# Designing a minibinder against a Streptomyces tail assembly chaperone

The site on this tail assembly chaperone from Streptomyces poses a mixed chemical problem. Leucines, a valine, an isoleucine and two aromatic rings lie among arginines, glutamates and small polar residues, mostly on helices. A binder has to cover the greasy parts while leaving the charged groups access to water or a partner.

Target sequence: MAEALRDGRGGILGLVRLLSEYGEAVEADLRETYGVRLGDLFARDAGGRPLLTWRELSSYVRQLPARARTRLAMGETDGVWGLQEHLQALTIDELRVANWQRANEGVKQSKQTKPPAPLTRPGVGRGRDKNSPERIAKRKAALERAADRRRAIAAGEIT

Starting minibinder, 65 residues: MPDVLDKYYKKLSDEDLIAWMSDIIKEQFGDGDDSRRILREARRFVRDNKVERFRDFLEFLERLA

A model of the two together, with the target as the first chain:
């Protein structure tokens, strides 16, 4: 979302495409976050001015919080966790390792259970493996969801 | 193909549609000779076509870009 709007290729056409693909999420996010009605794009006051301008809409969408429905629908999850969530995940990781160590105390190495893997986190491994299987699968799944939605709309299964 | 905008878009009169298109064109291409030319083309497009879906207008703009 932010990247498309920032690149300039998006402009108002990019915003329009966003509404076409994720419009229900955008409508809900605007109402929840700003108290703004998407339909006001098409309404005018007594002086003929739009109740909601495209410029205002662009600003609202760009400033949506990290947990907004629109961001999540687009697969933008890197900012969903703050410092507290990361520290809690690290704490859980350490507790799981400590429990594993206690469970395997005095056990021959060949008979020990497998050590626990770290909890999966948004963005973990980003700087170490830019083409991780998880990122590739996530991108692929997003493309498949878009294709499935197009098929369902064409078949009349989603209103 | 329905999208969230079609429920609003299809209720516009031709005059309201042109005013709405003018807003988008000015925002996309600036307020100058380019936007005025494109708006004249948009008026022709609406006159010559039945524009009931937001996608139809988007396709028109993409051809001009």
């Amino acid at each position: 979302m932010a990247e498309a709007l920032r690149d300039g290729r998006g402009g108002i056409l990019g915003l329009v495409r966003l509404l076409s693909e994720y419009g229900e999420a955008v409508e809900a996010d605007l109402r929840e976050t700003y108290g703004v009605r998407l339909g006001d794009l098409f309404a005018r006051d007594a002086g003929g001015r739009p109740l909601l301008t495209w410029r205002e809409l662009s600003s609202y969408v760009r400033q949506l919080p990290a947990r907004a429905r629109t961001r999540l629908a687009m697969g933008e999850t890197d900012g969903v966790w703050g410092l507290q969530e990361h520290l809690q995940a690290l704490t859980i990781d350490e507790l799981r390792v400590a429990n594993w160590q206690r469970a395997n105390e005095g056990v021959k190495q060949s008979k020990q259970t497998k050590p626990p893997a770290p909890l999966t986190r948004p963005g973990v491994g980003r700087g170490r493996d830019k083409n991780s299987p998880e990122r590739i699968a996530k991108r692929k799944a997003a493309l498949e969801r878009a294709a499935d939605r197009r098929r369902a709309i064409a078949a009349g299964e989603i209103t | 193909m329905p999208d969230v905008l079609d429920k609003y878009y299809k209720k516009l009169s031709d005059e309201d549609l042109i005013a709405w298109m003018s807003d988008i064109i000015k925002e996309q291409f600036g307020d100058g000779d380019d936007s005025r030319r494109i708006l004249r083309e948009a008026r022709r497009f609406v006159r010559d076509n039945k524009v009931e879906r937001f996608r139809d207008f988007l396709e028109f703009l993409e051809r001009l870009a």

The binder meets the site mainly through its first, second and fourth helices. All structures here come from models, and binding outcomes are computed from them rather than measured. Each round makes one or more swaps in the baseline, the best design so far, and is compared with it.

## Arg55→Lys

Is the Arg55→Lys variant better, worse or tied? It is predicted to tie, so the baseline stands. Arginine and lysine at this spot on the binder's fourth helix both only graze target Ser20, and binder Asp3 stops packing against that serine. Trading one positive side chain for another at the fringe seems to matter little.

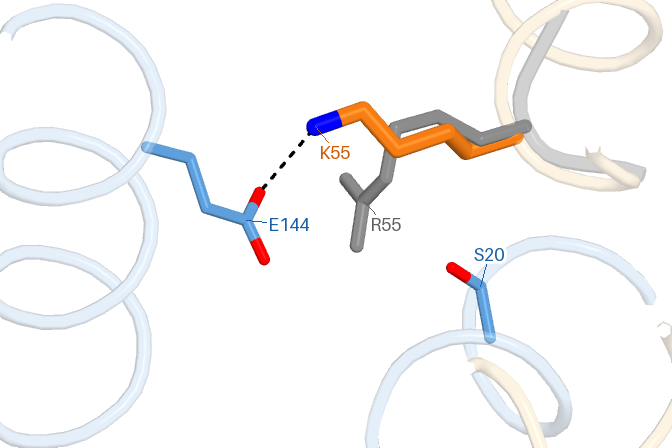
Arg55→Lys near target Ser20 and Glu144, with the old binder laid onto the new pose, the old side chain gray, the new one orange and target residues blue. These views use one predicted model apiece and draw its polar contacts as dashes; the text goes by what most predictions agree on, which may be fewer bonds.

## Phe54→Met and Leu58→Val

Do Phe54→Met and Leu58→Val together strengthen or weaken the complex? They do neither in the model, and are dropped. Both fourth-helix positions rest on target Val16 before and after. The replacements are still hydrophobic, which may be enough to keep that valine covered.

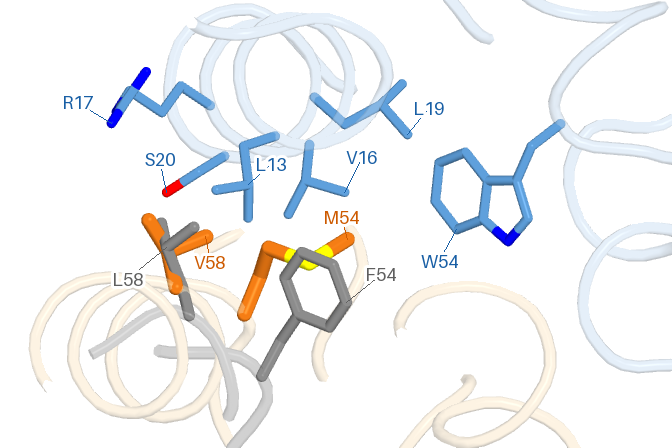
Phe54→Met and Leu58→Val beside target Leu13, Val16, Arg17, Leu19, Ser20 and Trp54.

## Phe54→Lys and Glu62→Arg

Would you agree that Phe54→Lys with Glu62→Arg makes a better binder? The prediction disagrees: it binds worse and is set aside. In the baseline, binder Phe54 covers target Val16 and binder Glu62 forms a salt bridge with target Arg17. The variant cannot be placed reliably, so its contacts are unknown. A charge on a greasy patch and an arginine facing an arginine are both plausible causes.

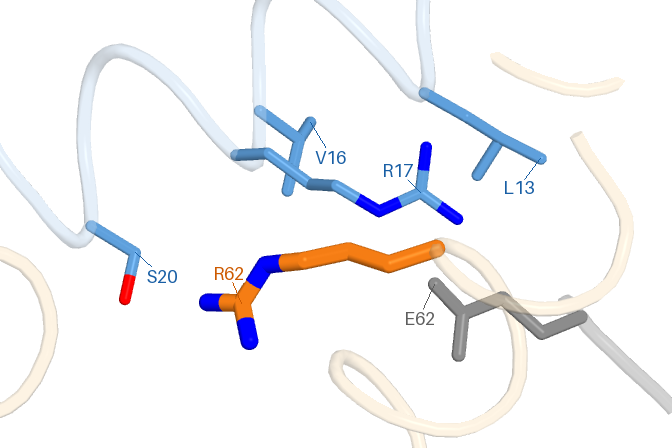
Glu62→Arg near target Leu13, Val16, Arg17 and Ser20, with the variant laid onto the earlier design's pose.

## Ala19→Glu and Asn49→Gly

Would Ala19→Glu with Asn49→Gly disrupt binding? No, predicted binding improves, and this becomes the baseline. On the binder's second helix, Ala19 hardly reaches target Arg44, whereas Glu19 lies against it and forms a salt bridge. Binder Arg55 gains a hydrogen bond to target Ser20, while binder Asp3 loses its packing there. Loop position 49 has no lasting target contact with either residue. The charge pair is an appealing explanation, but this round cannot separate the swaps.

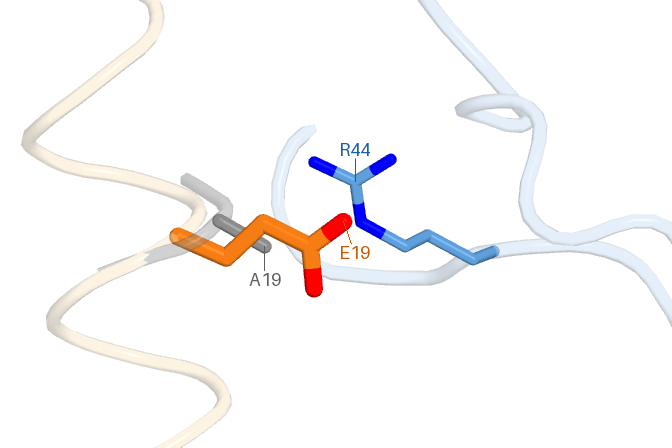
Ala19→Glu beside target Arg44.

## Trp20→Phe

In your view, does Trp20→Phe push affinity up or down? Predicted affinity goes up, and Phe20 joins the baseline. Both rings reach from the second helix to target Phe42 and Trp54, and binder Glu19 stops packing on target Arg44. The smaller ring may settle more easily against the target's aromatics, though the contacts show no clear reason for the gain.

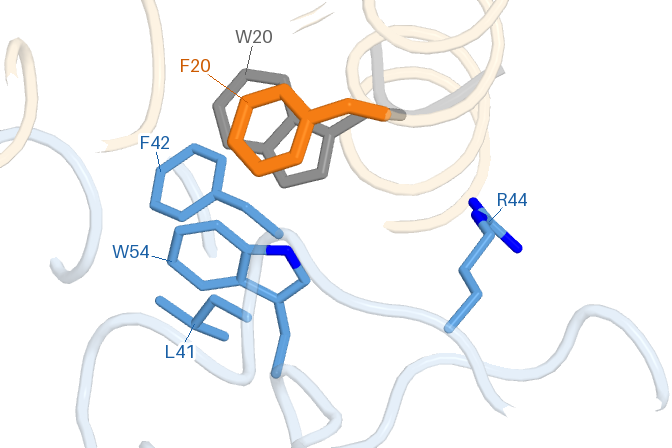
Trp20→Phe beside target Leu41, Phe42, Arg44 and Trp54.

## Val4→Ile

If we make Val4→Ile, do we lose affinity? Yes, computed affinity falls, so valine stays. Both residues, early in the binder's first helix, lie against target Gly23 and Glu24. Unchanged contacts leave the loss unexplained, although a glycine lets helices approach closely and an extra carbon could crowd that fit.

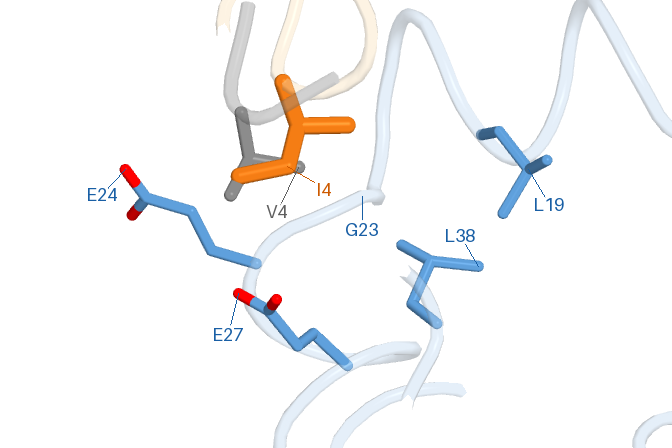
Val4→Ile beside target Leu19, Gly23, Glu24, Glu27 and Leu38.

## Val4→Ala and Lys7→Phe

How would you tag Val4→Ala with Lys7→Phe: better, worse or a tie? The model rates it worse, and neither swap is kept. Binder Ala4 still meets target Gly23 and Glu24, but Phe7 finds no stable partner where Lys7 had a salt bridge to target Glu27. Binder Tyr9 leaves target Phe42, while binder Gln28 picks up target Leu13. The lost charge pair is a likely contributor, though the smaller alanine may also cost something.

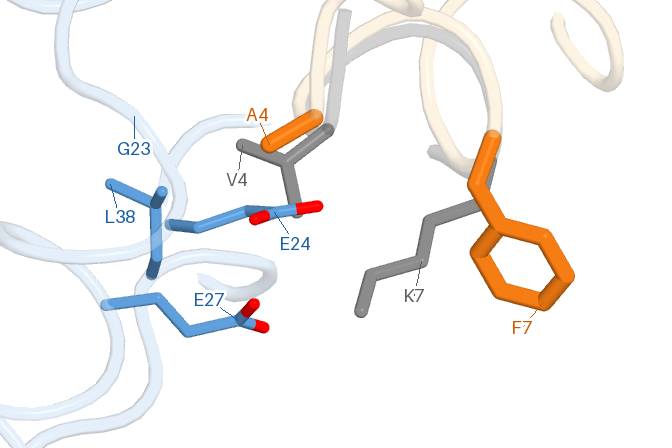
Val4→Ala and Lys7→Phe beside target Gly23, Glu24, Glu27 and Leu38.

## Asp14→Asn and Leu58→Ile

Is the complex stronger or weaker with Asp14→Asn and Leu58→Ile? It is predicted to be weaker, so the baseline holds. Binder position 14, on the second helix, stays clear of the target. Binder Leu58 touches target Val16 and Arg17, but Ile58 reaches only Val16. Binder Phe54 also loses target Ser20, while binder Glu19 regains packing on target Arg44. The fourth helix may sit less snugly, but the similarly branched Val58 was tolerated alongside Met54, and Asn14 could share the blame.

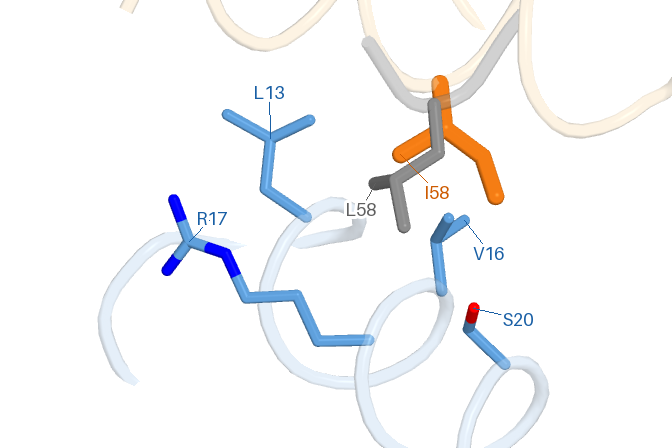
Leu58→Ile beside target Leu13, Val16, Arg17 and Ser20.

## Glu19→Ala

Suppose someone claims that Glu19→Ala binds better. Would you agree? The prediction has them about equal, and Glu19 stays. The salt bridge to target Arg44 disappears, and binder Ala19 makes a backbone hydrogen bond to that residue instead. The bridge thus looks dispensable here, which cautions against crediting it for the earlier gain made together with Gly49.

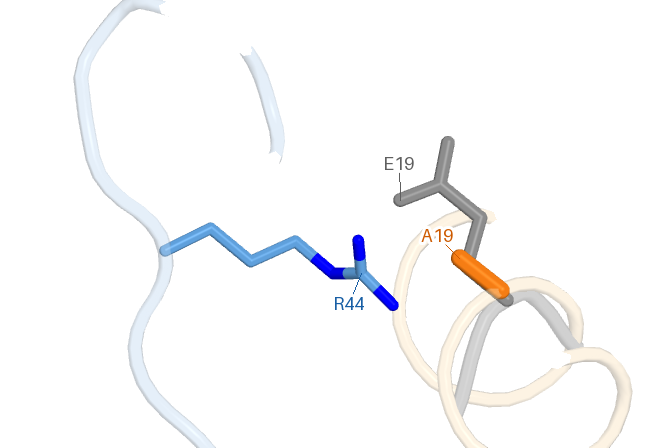
Glu19→Ala beside target Arg44.

## Ile24→Phe

Would Ile24→Phe disrupt binding? No, it greatly enhances predicted binding and gives a new baseline. From the second helix, Ile24 touches target Ile12 and Trp54; Phe24 keeps both and reaches Val16 as well. Other packing appears too: binder Phe20 on target Leu41, binder Glu27 on target Arg55, and binder Phe57 on target Val16. The larger ring probably fills hydrophobic space that isoleucine leaves open, helping its neighbors seat.

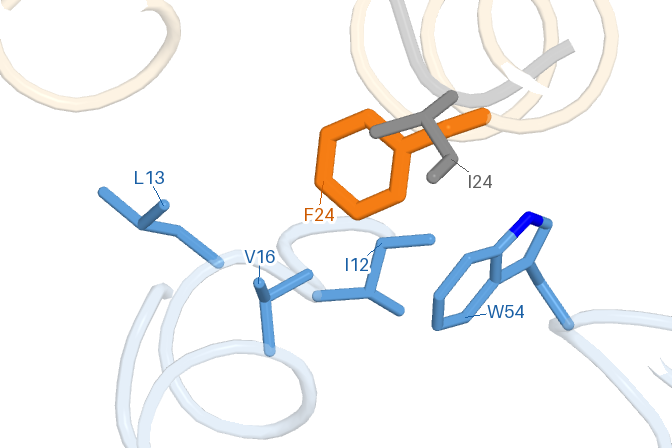
Ile24→Phe beside target Ile12, Leu13, Val16 and Trp54.

## Gln28→Thr

Which way do you think Gln28→Thr moves affinity? Sharply down, by prediction, so glutamine is retained. Further along the second helix, Gln28 lies over target Gly11 and Ile12 and hydrogen-bonds to the Ile12 backbone. Thr28 only brushes Ile12, and binder Glu27 loses its packing there too. Threonine is polar but apparently too short to reach that backbone.

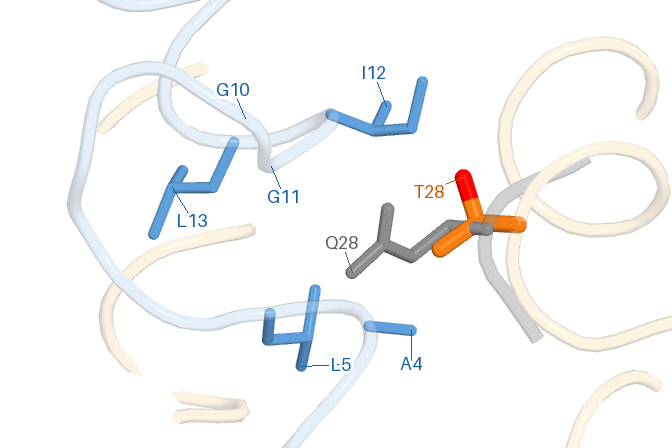
Gln28→Thr beside target Ala4, Leu5, Gly10, Gly11, Ile12 and Leu13.

## Glu62→His

Does Glu62→His cost us affinity? Yes, the modelled loss is large, and the swap is rejected. Binder Glu62 pairs with target Arg17, while the mostly neutral histidine holds no contact. Binder Phe24 and Gln28 gain target Leu13, but binder Asp3, Tyr8 and Phe20 each lose an interaction. Together with the Arg62 variant, this suggests that the salt bridge helps hold the whole binder in position.

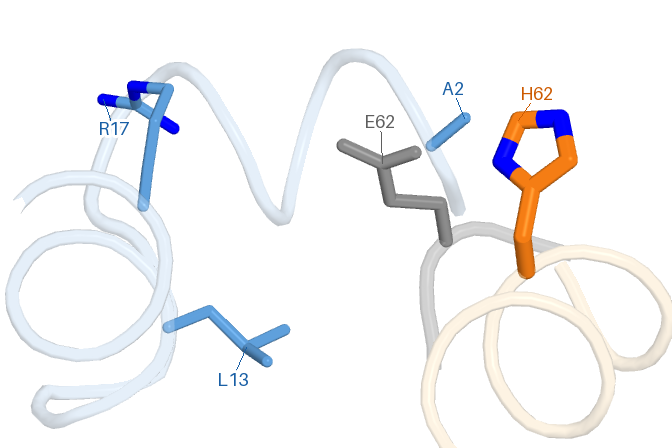
Glu62→His near target Ala2, Leu13 and Arg17.

## Tyr8→Phe

Is Tyr8→Phe better, worse or a tie? Far worse, the model says, so tyrosine remains. On the first helix, Tyr8 rests on target Glu27, Gly39 and Phe42 and hydrogen-bonds to Glu27. Phe8 keeps Gly39 and Phe42 and adds Leu38, but loses Glu27 entirely. Contacts shift elsewhere too, with binder Asp3 losing its hydrogen bond to target Ser20. The hydroxyl appears to tie the ring to the target's carboxylate in a way that extra greasy contact cannot replace.

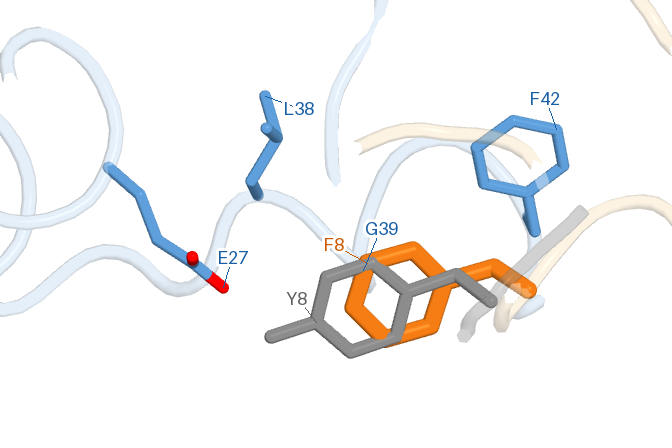
Tyr8→Phe beside target Glu27, Leu38, Gly39 and Phe42.

## Glu19→Leu

Does Glu19→Leu strengthen or weaken the complex? Neither, as computed, and the baseline is unchanged. In the current pose, binder Glu19 packs against target Arg44 and hydrogen-bonds to it through the backbone, and Leu19 does the same. Any of these side chains leaves that backbone available, which may explain why the position is forgiving.

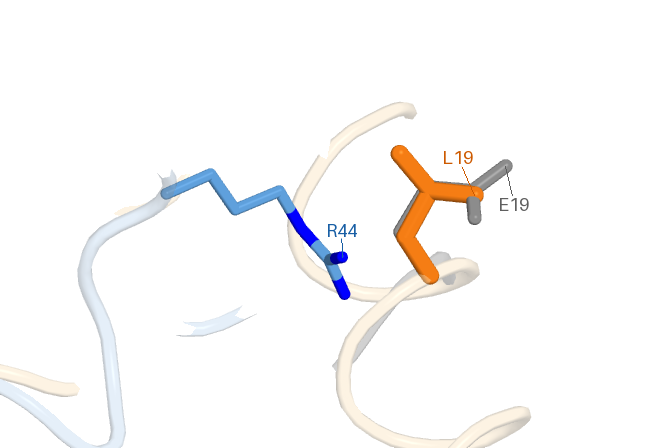
Glu19→Leu beside target Arg44.

## Asp3→Thr

Would you accept the claim that Asp3→Thr improves binding? The model finds it about equal, so aspartate stays. In the binder's opening loop, Asp3 touches and hydrogen-bonds to target Ser20, whereas Thr3 only touches it. Binder Gln28 gains a hydrogen bond to the backbone of target Gly10. The serine bond may be worth little, or its loss may be offset.

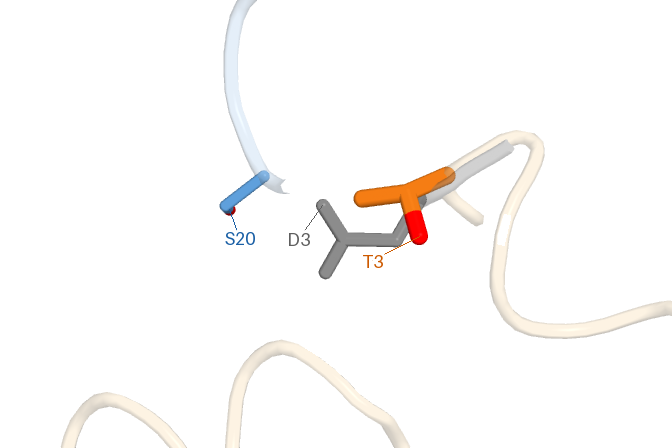
Asp3→Thr beside target Ser20.

## Asp3→Thr and Val51→Leu

Would Asp3→Thr combined with Val51→Leu disrupt binding? Yes, predicted binding is badly disrupted, and both are discarded. Binder Thr3 now loses its hold on target Ser20, and binder loop position 51 has no regular target contact before or after. Since Thr3 alone is tolerated, suspicion falls on Leu51, by itself or in combination. It might disturb the binder's own packing, but the contacts do not settle this.

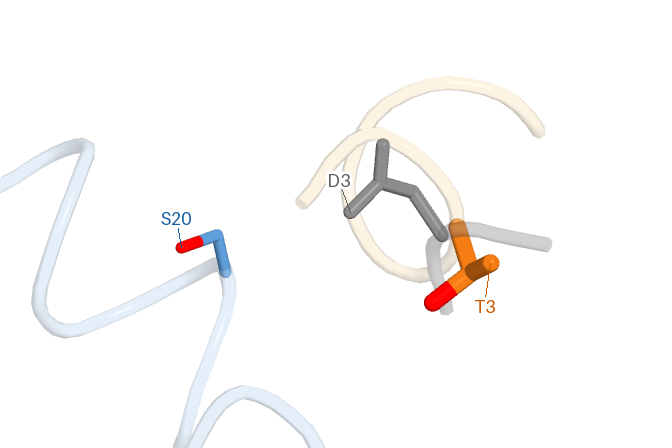
Asp3→Thr, from the variant that also carries Val51→Leu, near target Ser20.

## Asp3→Asn

Do you expect Asp3→Asn to raise or lower affinity? It seems to do neither in the prediction, and the baseline stands. Like aspartate, binder Asn3 packs against target Ser20, and it makes its hydrogen bond to that residue's backbone. A negative charge appears unnecessary here.

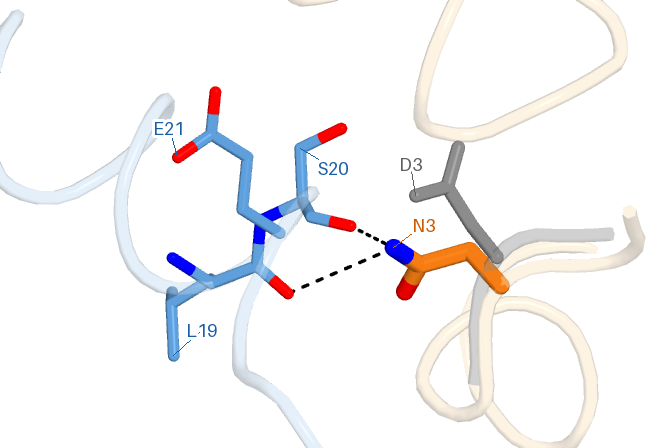
Asp3→Asn beside target Leu19, Ser20 and Glu21.

## What this target wants from a binder

The best design carries Ala19→Glu, Trp20→Phe, Ile24→Phe and Asn49→Gly. It is predicted to bind far better than the start, with a confidently modelled interface.

Final sequence: MPDVLDKYYKKLSDEDLIEFMSDFIKEQFGDGDDSRRILREARRFVRDGKVERFRDFLEFLERLA

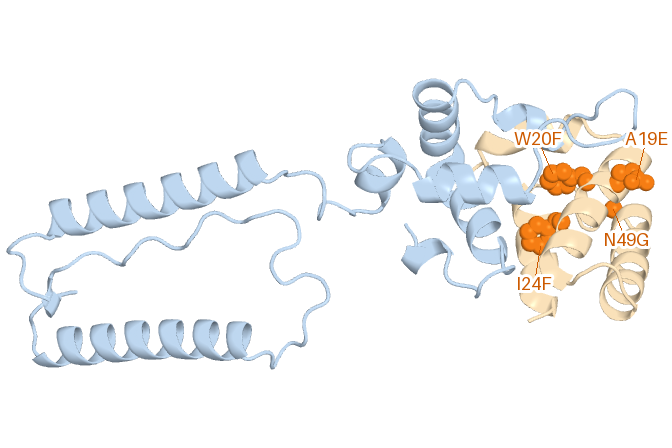
The final complex, with the target pale blue, the binder pale orange and side chains that differ from the start as orange spheres.

The predictions favor a well-filled hydrophobic center. Phenylalanines at binder positions 20 and 24 cover target Ile12, Val16, Leu41, Phe42 and Trp54, with Phe24 giving the largest gain. Hydrophobic residues at binder positions 54, 57, 58 and 61 surround target Val16, while binder Leu5, Tyr9 and Leu12 meet target Phe42.

Around that center, they favor specific polar partners: binder Tyr8 with its hydroxyl on target Glu27, binder Gln28 reaching the target Ile12 backbone, and binder Glu62 opposite target Arg17. Binder Lys7 also looks worth keeping for target Glu27, though it was never changed alone. The salt bridges from binder Asp23 and Glu27 to target Arg44 and Arg55 remain untested.

Binder positions 3, 19 and 55 tolerate the single swaps tried. The predictions argue against enlarging binder Val4, shortening Gln28, removing the Tyr8 hydroxyl or giving up the acid at position 62. They also advise caution with binder Val51, since a residue need not touch the target to matter.